# Fitting a helical minibinder to a WXG100 protein

The site on this target, a WXG100 family type VII secretion target from Oscillatoriophycideae, posed a problem of mixed chemistry. Leucines and aromatic rings lay along its helices among charged and polar side chains, so a binder had to cover a long, oily surface while accommodating groups that prefer water.

Target sequence: MDDSLKNALLSYQTALNQHLLVLKEEFEMLETAWRSLNDVYEGSAAEEFKEAWRKTMVDFEDSIGKIETILSFLQEITENA

The starting binder had 75 residues, in two helices joined by a loop: MSDIDDEFESIIKLFESFTEHLITMKDIVRKGADLLKQVSDDDDIPFDIELVVGKIDGQVEMMRLEIKLLAKLRS

This is the structural model for those sequences.
Amino acid sequence: MDDSLKNALLSYQTALNQHLLVLKEEFEMLETAWRSLNDVYEGSAAEEFKEAWRKTMVDFEDSIGKIETILSFLQEITENA
Amino acid sequence: MSDIDDEFESIIKLFESFTEHLITMKDIVRKGADLLKQVSDDDDIPFDIELVVGKIDGQVEMMRLEIKLLAKLRS
């Protein structure tokens, strides 16, 4: 593999991994903040929000898995140079 | 009362911050697409960049909906 390409891949891998960690950390903050409000509000608007948030949790976990697959691929190709 | 209003404002700001980070992540993933194609020609790649970008776009729209709903609950 060309050294210029390898350096670009390492830079991409680093940026992707660093930002993934930021996303995970912030998502935990969102989840904690939501739980602090969860018991206070009732009604149709509150139920609509709860359903949307549940879908967000599932979709985020799915996206994290896909991004981690990209990271695993990058780690293999940069380690096996 | 004002404590609850402050809590809502703080939560809305967290949701907005997370939305901005999602957009940044989408841009990072998209910028890598051409680079990843240079190192693999195989149809057996275990990921699809366009799929990931599309899912993040959907998540951004869901976050915007949730922010509107939070603002509605506050009022």
């Amino acid at each position: 593999m060309d050294d210029s390409l390898k350096n670009a891949l390492l830079s991409y891998q680093t940026a992707l991994n660093q930002h993934l960690l930021v996303l995970k950390e912030e998502f935990e903050m969102l989840e904690t903040a939501w739980r602090s409000l969860n018991d206070v509000y009732e009604g149709s608007a509150a139920e609509e929000f709860k359903e949307a948030w549940r879908k967000t949790m599932v979709d985020f976990e799915d996206s994290i898995g896909k991004i981690e697959t990209i990271l695993s691929f990058l780690q293999e190709i940069t380690e096996n140079a | 009362m004002s404590d609850i209003d402050d809590e809502f404002e703080s939560i809305i700001k967290l949701f907005e911050s997370f939305t901005e980070h999602l957009i940044t992540m989408k841009d990072i993933v998209r910028k890598g697409a051409d680079l990843l194609k240079q190192v693999s020609d195989d149809d057996d790649i275990p990921f699809d960049i366009e799929l990931v970008v599309g899912k993040i776009d959907g998540q951004v729209e869901m976050m915007r909906l949730e922010i509107k709903l939070l603002a509605k609950l506050r009022s």

All structures and binding effects described here were computed, and none was measured. Each mutant was built on and compared with the template, meaning the best design up to that point. Replacements were always in the binder.

## Phe47→Tyr

Phe47, in the binder's loop, rested against the target's Thr69, Ile70 and Phe73. Replacing it with tyrosine was predicted to weaken binding, and the starting design remained the template. Tyr47 made no stable contact, and nearby binder Ile49 lost target Ile70. The added hydroxyl may have been hard to accommodate on this largely nonpolar patch.

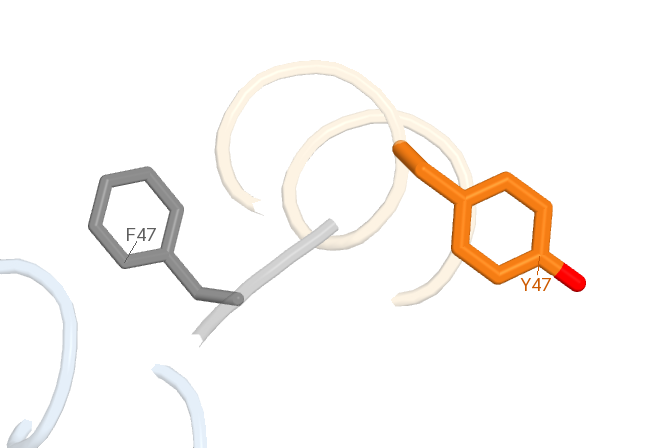
Phe47→Tyr, with the old binder laid onto the new pose and no target residue near enough to draw; close-ups show old side chains gray, new ones orange and target residues blue. The close-ups each come from a single predicted structure, whose polar contacts are dashed; the text goes by what most predictions agree on, which may be fewer bonds.

## Ser17→Gly, Thr24→Asp and Leu70→Met

In the first helix, Ser17 hydrogen-bonded to target Glu26 and Thr24 touched target His19; in the second, Leu70 met target Phe49. The mutant came out level in the prediction and was not kept. Gly17 and Asp24 only grazed those partners, while Met70 reached target Leu37 as well as Phe49. Its longer chain may have offset the losses, or none of these contacts mattered much.

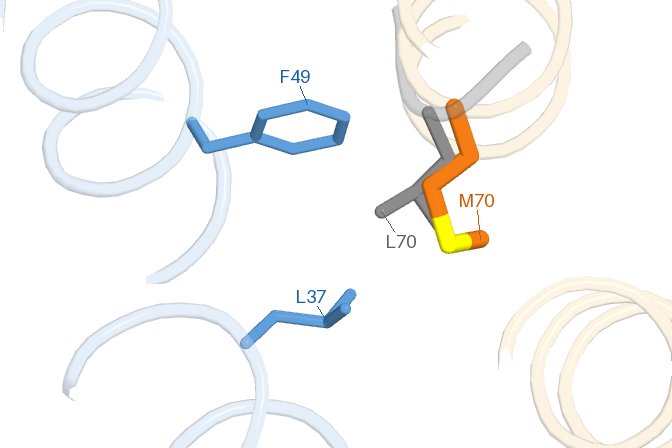
Leu70→Met beside target Leu37 and Phe49.

## Leu22→Phe, Leu35→Ala and Leu51→Val

Along the first helix, Leu22 touched target Leu23, and Leu35 lay among target Leu5, Ala8, Leu9 and Tyr12. Leu51, in the second, just brushed target Lys66. This mutant was a far poorer predicted binder and was discarded. Phe22 added target Phe60 and Ser63, Ala35 kept only Leu9 and Tyr12, and Val51 stayed marginal. Alanine probably left a nonpolar patch underfilled, and the new ring may have crowded the interface, but neither effect was isolated.

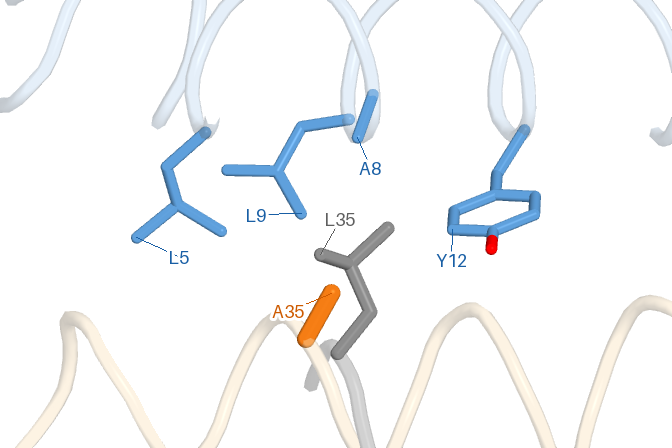
Leu35→Ala with target Leu5, Ala8, Leu9 and Tyr12.

## His21→Asp

His21, midway along the first helix, hydrogen-bonded to the target's His19 and Glu26 and also touched its Val22 and Leu23. Aspartate here was predicted to strengthen binding, and the mutant became the template. Asp21 made a backbone hydrogen bond with His19 and still touched Glu26, but gave up the other partners. It also put a negative charge near Glu26, normally an unfavorable pairing, so the contacts did not explain the gain.

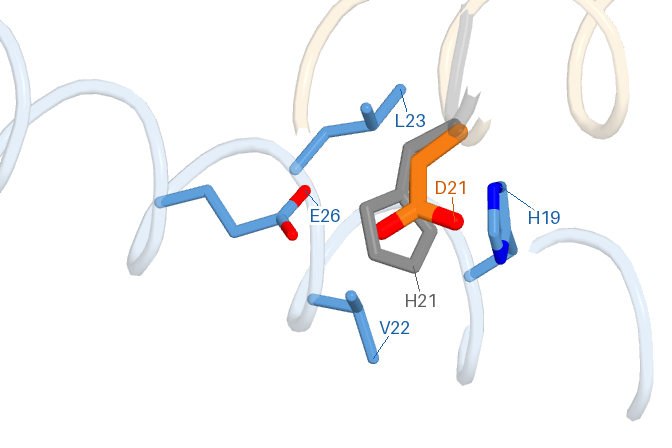
His21→Asp with target His19, Val22, Leu23 and Glu26.

## Phe8→Ile, Ile11→Ser and Leu69→Met

Early in the first helix, Phe8 covered target Leu37 and Tyr41, and Ile11 touched target Ala33 and Leu37. Leu69, late in the second, met target Glu48 and Phe49. Predicted binding hardly moved, so the template stayed. Ile8 kept only Tyr41 and Ser11 made little contact, while Met69 added target Ala52 and binder Leu14 picked up target Met29. Such gains may have balanced the thinner packing.

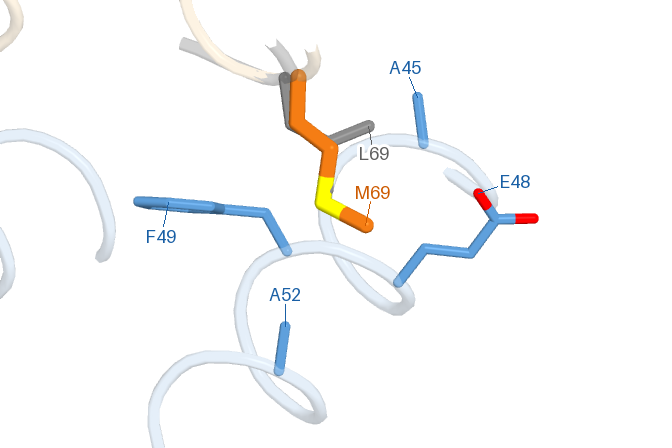
Leu69→Met with target Ala45, Glu48, Phe49 and Ala52.

## Gln59→Ile

Gln59, in the second helix, hydrogen-bonded to the target's Ser63 and the backbone of its Asp59. The isoleucine mutant scored about level with the template and was set aside. Ile59 lost those bonds but lay against target Asp59 and Phe60, and binder Leu22 also reached Phe60. Nonpolar contact apparently made up for the polar bonds.

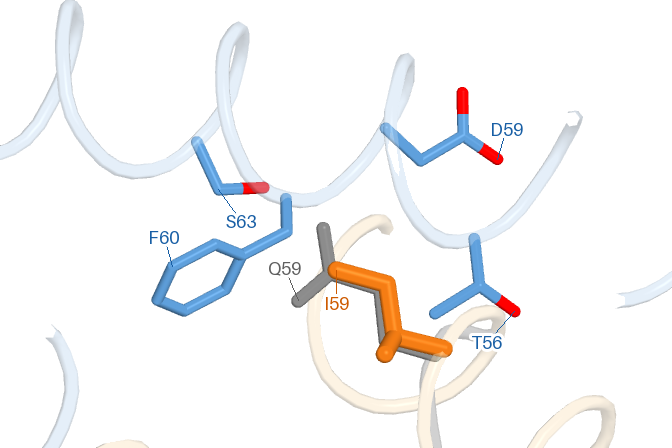
Gln59→Ile with target Thr56, Asp59, Phe60 and Ser63.

## Phe15→Ile, Leu36→Val and Glu66→Asn

In the first helix, Phe15 sat against target Leu30, Phe49 and Trp53, and Leu36 against target Tyr12, Phe73 and Leu74. Glu66, in the second, lay across target Phe49, Ala52 and Trp53, hydrogen-bonding to Thr56 and the Trp53 backbone. The mutant came out behind in the prediction and was dropped. Ile15 and Val36 scarcely reached the target, and Asn66 retained only Phe49 and the Thr56 bond. Shorter side chains likely left hydrophobic surface uncovered, though the cost could not be assigned to any one of them.

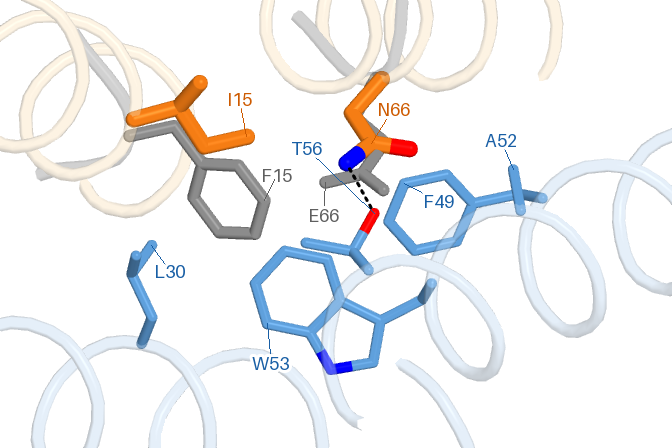
Glu66→Asn and Phe15→Ile with target Leu30, Phe49, Ala52, Trp53 and Thr56.

## Ile28→Leu

Ile28, in the first helix, contacted the target's Tyr12, Leu16 and His19. Leucine left predicted binding essentially unchanged, and the template was retained. Leu28 touched target Ala15, Leu16 and His19 and formed a backbone hydrogen bond with Tyr12. The two isomers seemed to fill this space about equally well.

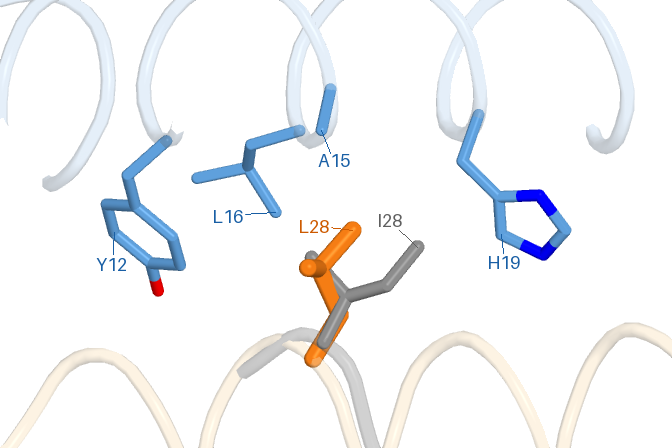
Ile28→Leu with target Tyr12, Ala15, Leu16 and His19.

## Leu22→Phe, Val39→Asn and Leu73→Val

Leu22 touched target Leu23, while Val39, late in the first helix, met target Leu5, Leu9 and Ile77. Leu73, late in the second, covered target Ala45 and Ala46. By the model, this mutant was far less likely to bind, and it was not kept. It could not be placed reliably on the target, so there were no new contacts to interpret. A polar asparagine in an oily cluster was one plausible cause. Another was Phe22, shared with the earlier large setback but never tested alone.

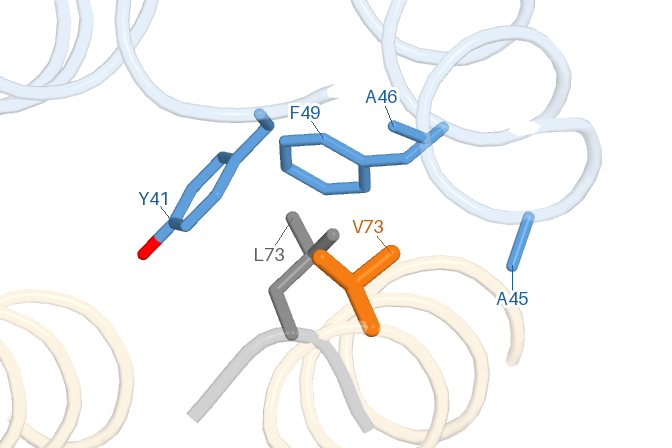
Leu73→Val with target Tyr41, Ala45, Ala46 and Phe49.

## Ile4→Glu, Asp48→Leu and Glu66→His

Ile4, near the binder's N terminus, grazed target Tyr41, and Asp48 in the loop had no regular partner. Glu66 engaged target Phe49, Ala52, Trp53 and Thr56. The prediction was roughly a tie, leaving the template in place. Glu4 hydrogen-bonded to Tyr41, and His66 kept glutamate's partners without the bond to the Trp53 backbone. Leu48 reached target Lys66, Thr69 and Ile70, but binder Phe47 lost the latter two, suggesting that the loop had merely traded contacts.

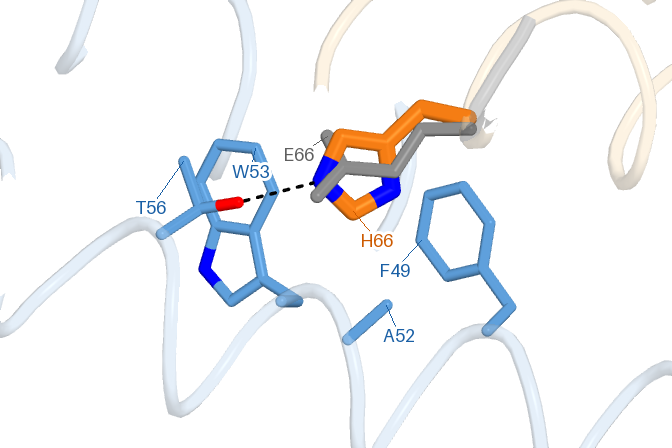
Glu66→His with target Phe49, Ala52, Trp53 and Thr56.

## Ser17→Lys, Asp21→Glu and Ile45→Val

Ser17 hydrogen-bonded to target Glu26, Asp21 touched target His19 and Glu26, and Ile45 in the loop skimmed target Phe73. The mutant was neither a better nor a poorer predicted binder and was not adopted. Lys17 formed a salt bridge with Glu26, and Val45 settled against Phe73. Glu21 gained a further hydrogen bond to His19 and contact with target Val22, while staying near Glu26. The cost of pulling charged groups from water may have cancelled the benefit of the new bonds.

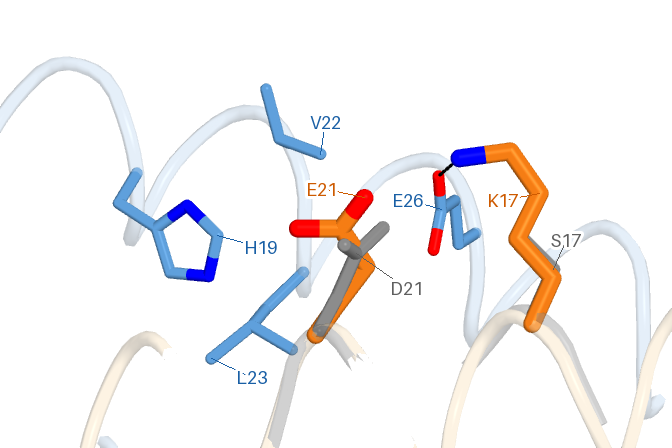
Asp21→Glu and Ser17→Lys with target His19, Val22, Leu23 and Glu26.

## Ile28→Leu, Glu66→His and Leu73→Met

Ile28 lay on target Tyr12, Leu16 and His19; Glu66 engaged target Phe49, Ala52, Trp53 and Thr56; and Leu73 covered target Ala45 and Ala46. This combination came out ahead in the prediction and became the template, with Asp21 carried along.

Leu28 touched target Tyr12, Ala15 and Leu16, making a backbone hydrogen bond with Tyr12. His66 lay against all of glutamate's partners and kept a hydrogen bond to Thr56, while Met73 stretched beyond the alanines to target Tyr41. The first two replacements had appeared in neutral mutants, which made methionine's reach an appealing explanation. It was never tested alone, however, and the three may have acted together.

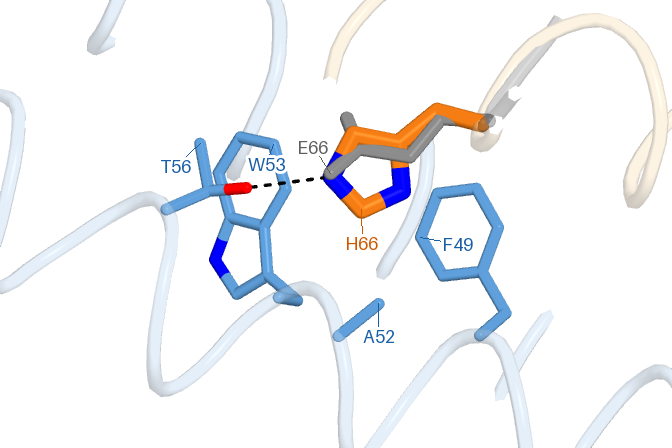
Glu66→His beside target Phe49, Ala52, Trp53 and Thr56.

## Asp48→Leu

In the new template, loop residue Asp48 still lacked a consistent target contact. Leucine made no appreciable difference to predicted binding and was not kept. Leu48 again covered target Lys66, Thr69 and Ile70, while binder Phe47 let go of Thr69 and Ile70 and binder Pro46 lost target Phe73. The neighboring loop residues appeared to compete for one patch.

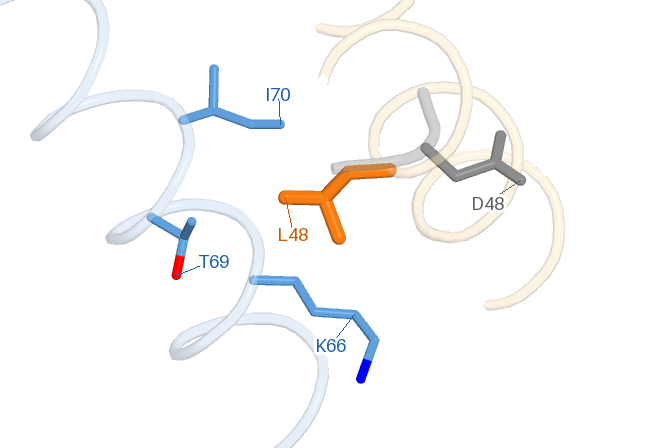
Asp48→Leu with target Lys66, Thr69 and Ile70.

## Phe47→Trp, Leu51→Trp and Leu69→Ser

Phe47 rested on target Thr69, Ile70 and Phe73, Leu51 on target Lys66, and Leu69 on target Glu48 and Phe49. The mutant scored below the template and was dropped. Trp47 found no lasting contact, and Ser69 only brushed Phe49. Trp51 spread over target Asp62, Ser63 and Lys66, but binder Lys55 lost its salt bridge to Asp62. As with tyrosine, a larger ring at position 47 seemed to fit poorly, although the other losses could also have contributed.

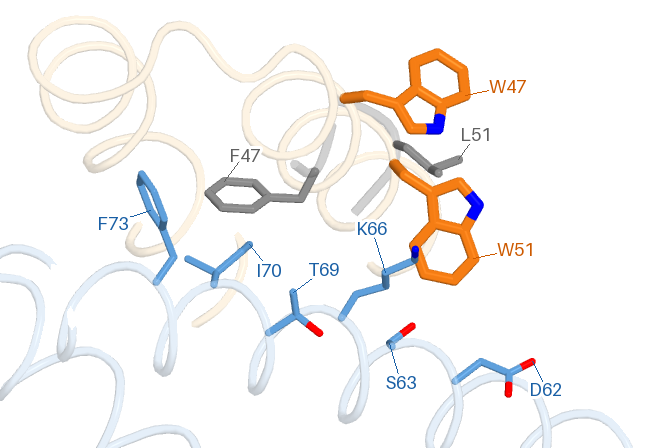
Leu51→Trp and Phe47→Trp with target Asp62, Ser63, Lys66, Thr69, Ile70 and Phe73.

## Ile4→Glu, Val29→Met and Ile49→Phe

These residues made only glancing contacts: Ile4 with target Tyr41, first-helix Val29 with target Tyr12, Leu16 and Ile70, and second-helix Ile49 with target Ile70. The model found the mutant about as likely to bind as the template, which stayed. Glu4 hydrogen-bonded to Tyr41, Met29 reached target Leu16 and Ile67, and Phe49 leaned on Ile70. Meanwhile, binder Leu28 and Phe47 lost target Ala15 and Thr69, respectively, so the added bulk may have simply redistributed the packing.

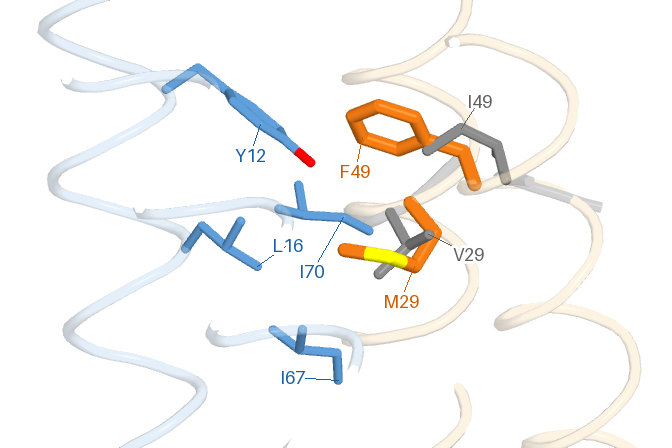
Val29→Met and Ile49→Phe with target Tyr12, Leu16, Ile67 and Ile70.

## Phe18→Met, Pro46→Ala and Leu51→Ile

Phe18, in the first helix, nestled among target Leu23, Glu26, Phe27, Leu30 and Phe60. Pro46 in the loop touched target Phe73, and Leu51 met target Lys66. Together the replacements were predicted to weaken binding, and they were not kept. Met18 retained the ring's partners, but Ala46 disengaged, Ile51 hardly reached Lys66, and binder Phe47 lost target Thr69 and Ile70. Removing proline may have loosened the loop, or methionine may have filled its pocket less fully.

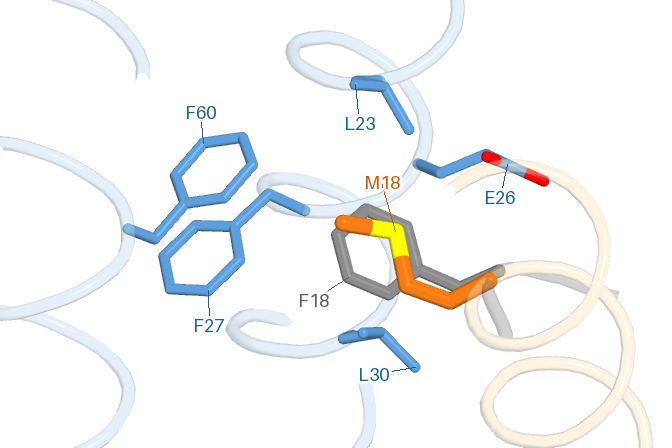
Phe18→Met with target Leu23, Glu26, Phe27, Leu30 and Phe60.

## The design with His21→Asp, Ile28→Leu, Glu66→His and Leu73→Met

The best design overall carried these four replacements. It was a far better predicted binder than the starting design, and its interface was modelled with confidence.

Final sequence: MSDIDDEFESIIKLFESFTEDLITMKDLVRKGADLLKQVSDDDDIPFDIELVVGKIDGQVEMMRLHIKLLAKMRS

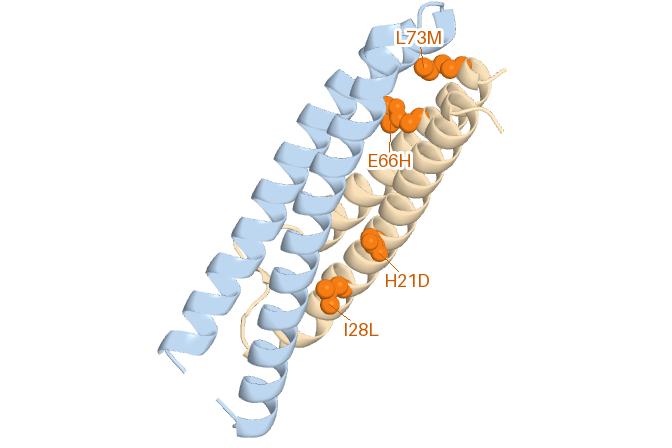
The whole final complex, with the target pale blue, the binder pale orange and side chains that differ from the start as orange spheres.

## What the predictions favored

The predictions favored an extended nonpolar face on the binder. Phe15 and Phe18 supplied aromatic bulk around target Leu30, Met25 and Leu28 covered target Leu16, and Leu35, Leu36 and Val39 continued the strip toward the loop. There, Pro46 and Phe47 lay against target Phe73. In the second helix, Lys55 paired with target Asp62, and the preferred combination placed a hydrogen-bonding ring, histidine, at 66 and a long, flexible methionine at 73. Aspartate was favored over histidine at 21, for reasons the contacts left unclear.

The clearest replacement to avoid was tyrosine at binder position 47. Evidence from combined replacements also argued against tryptophan there, phenylalanine at 22, a polar residue at 39, smaller side chains at 15, 18, 35 and 36, and removal of Pro46. Extra contacts from positions 4, 17, 29, 48 and 49 brought no net predicted gain in the mutants tried, and several came with a neighbor losing its own hold on the target.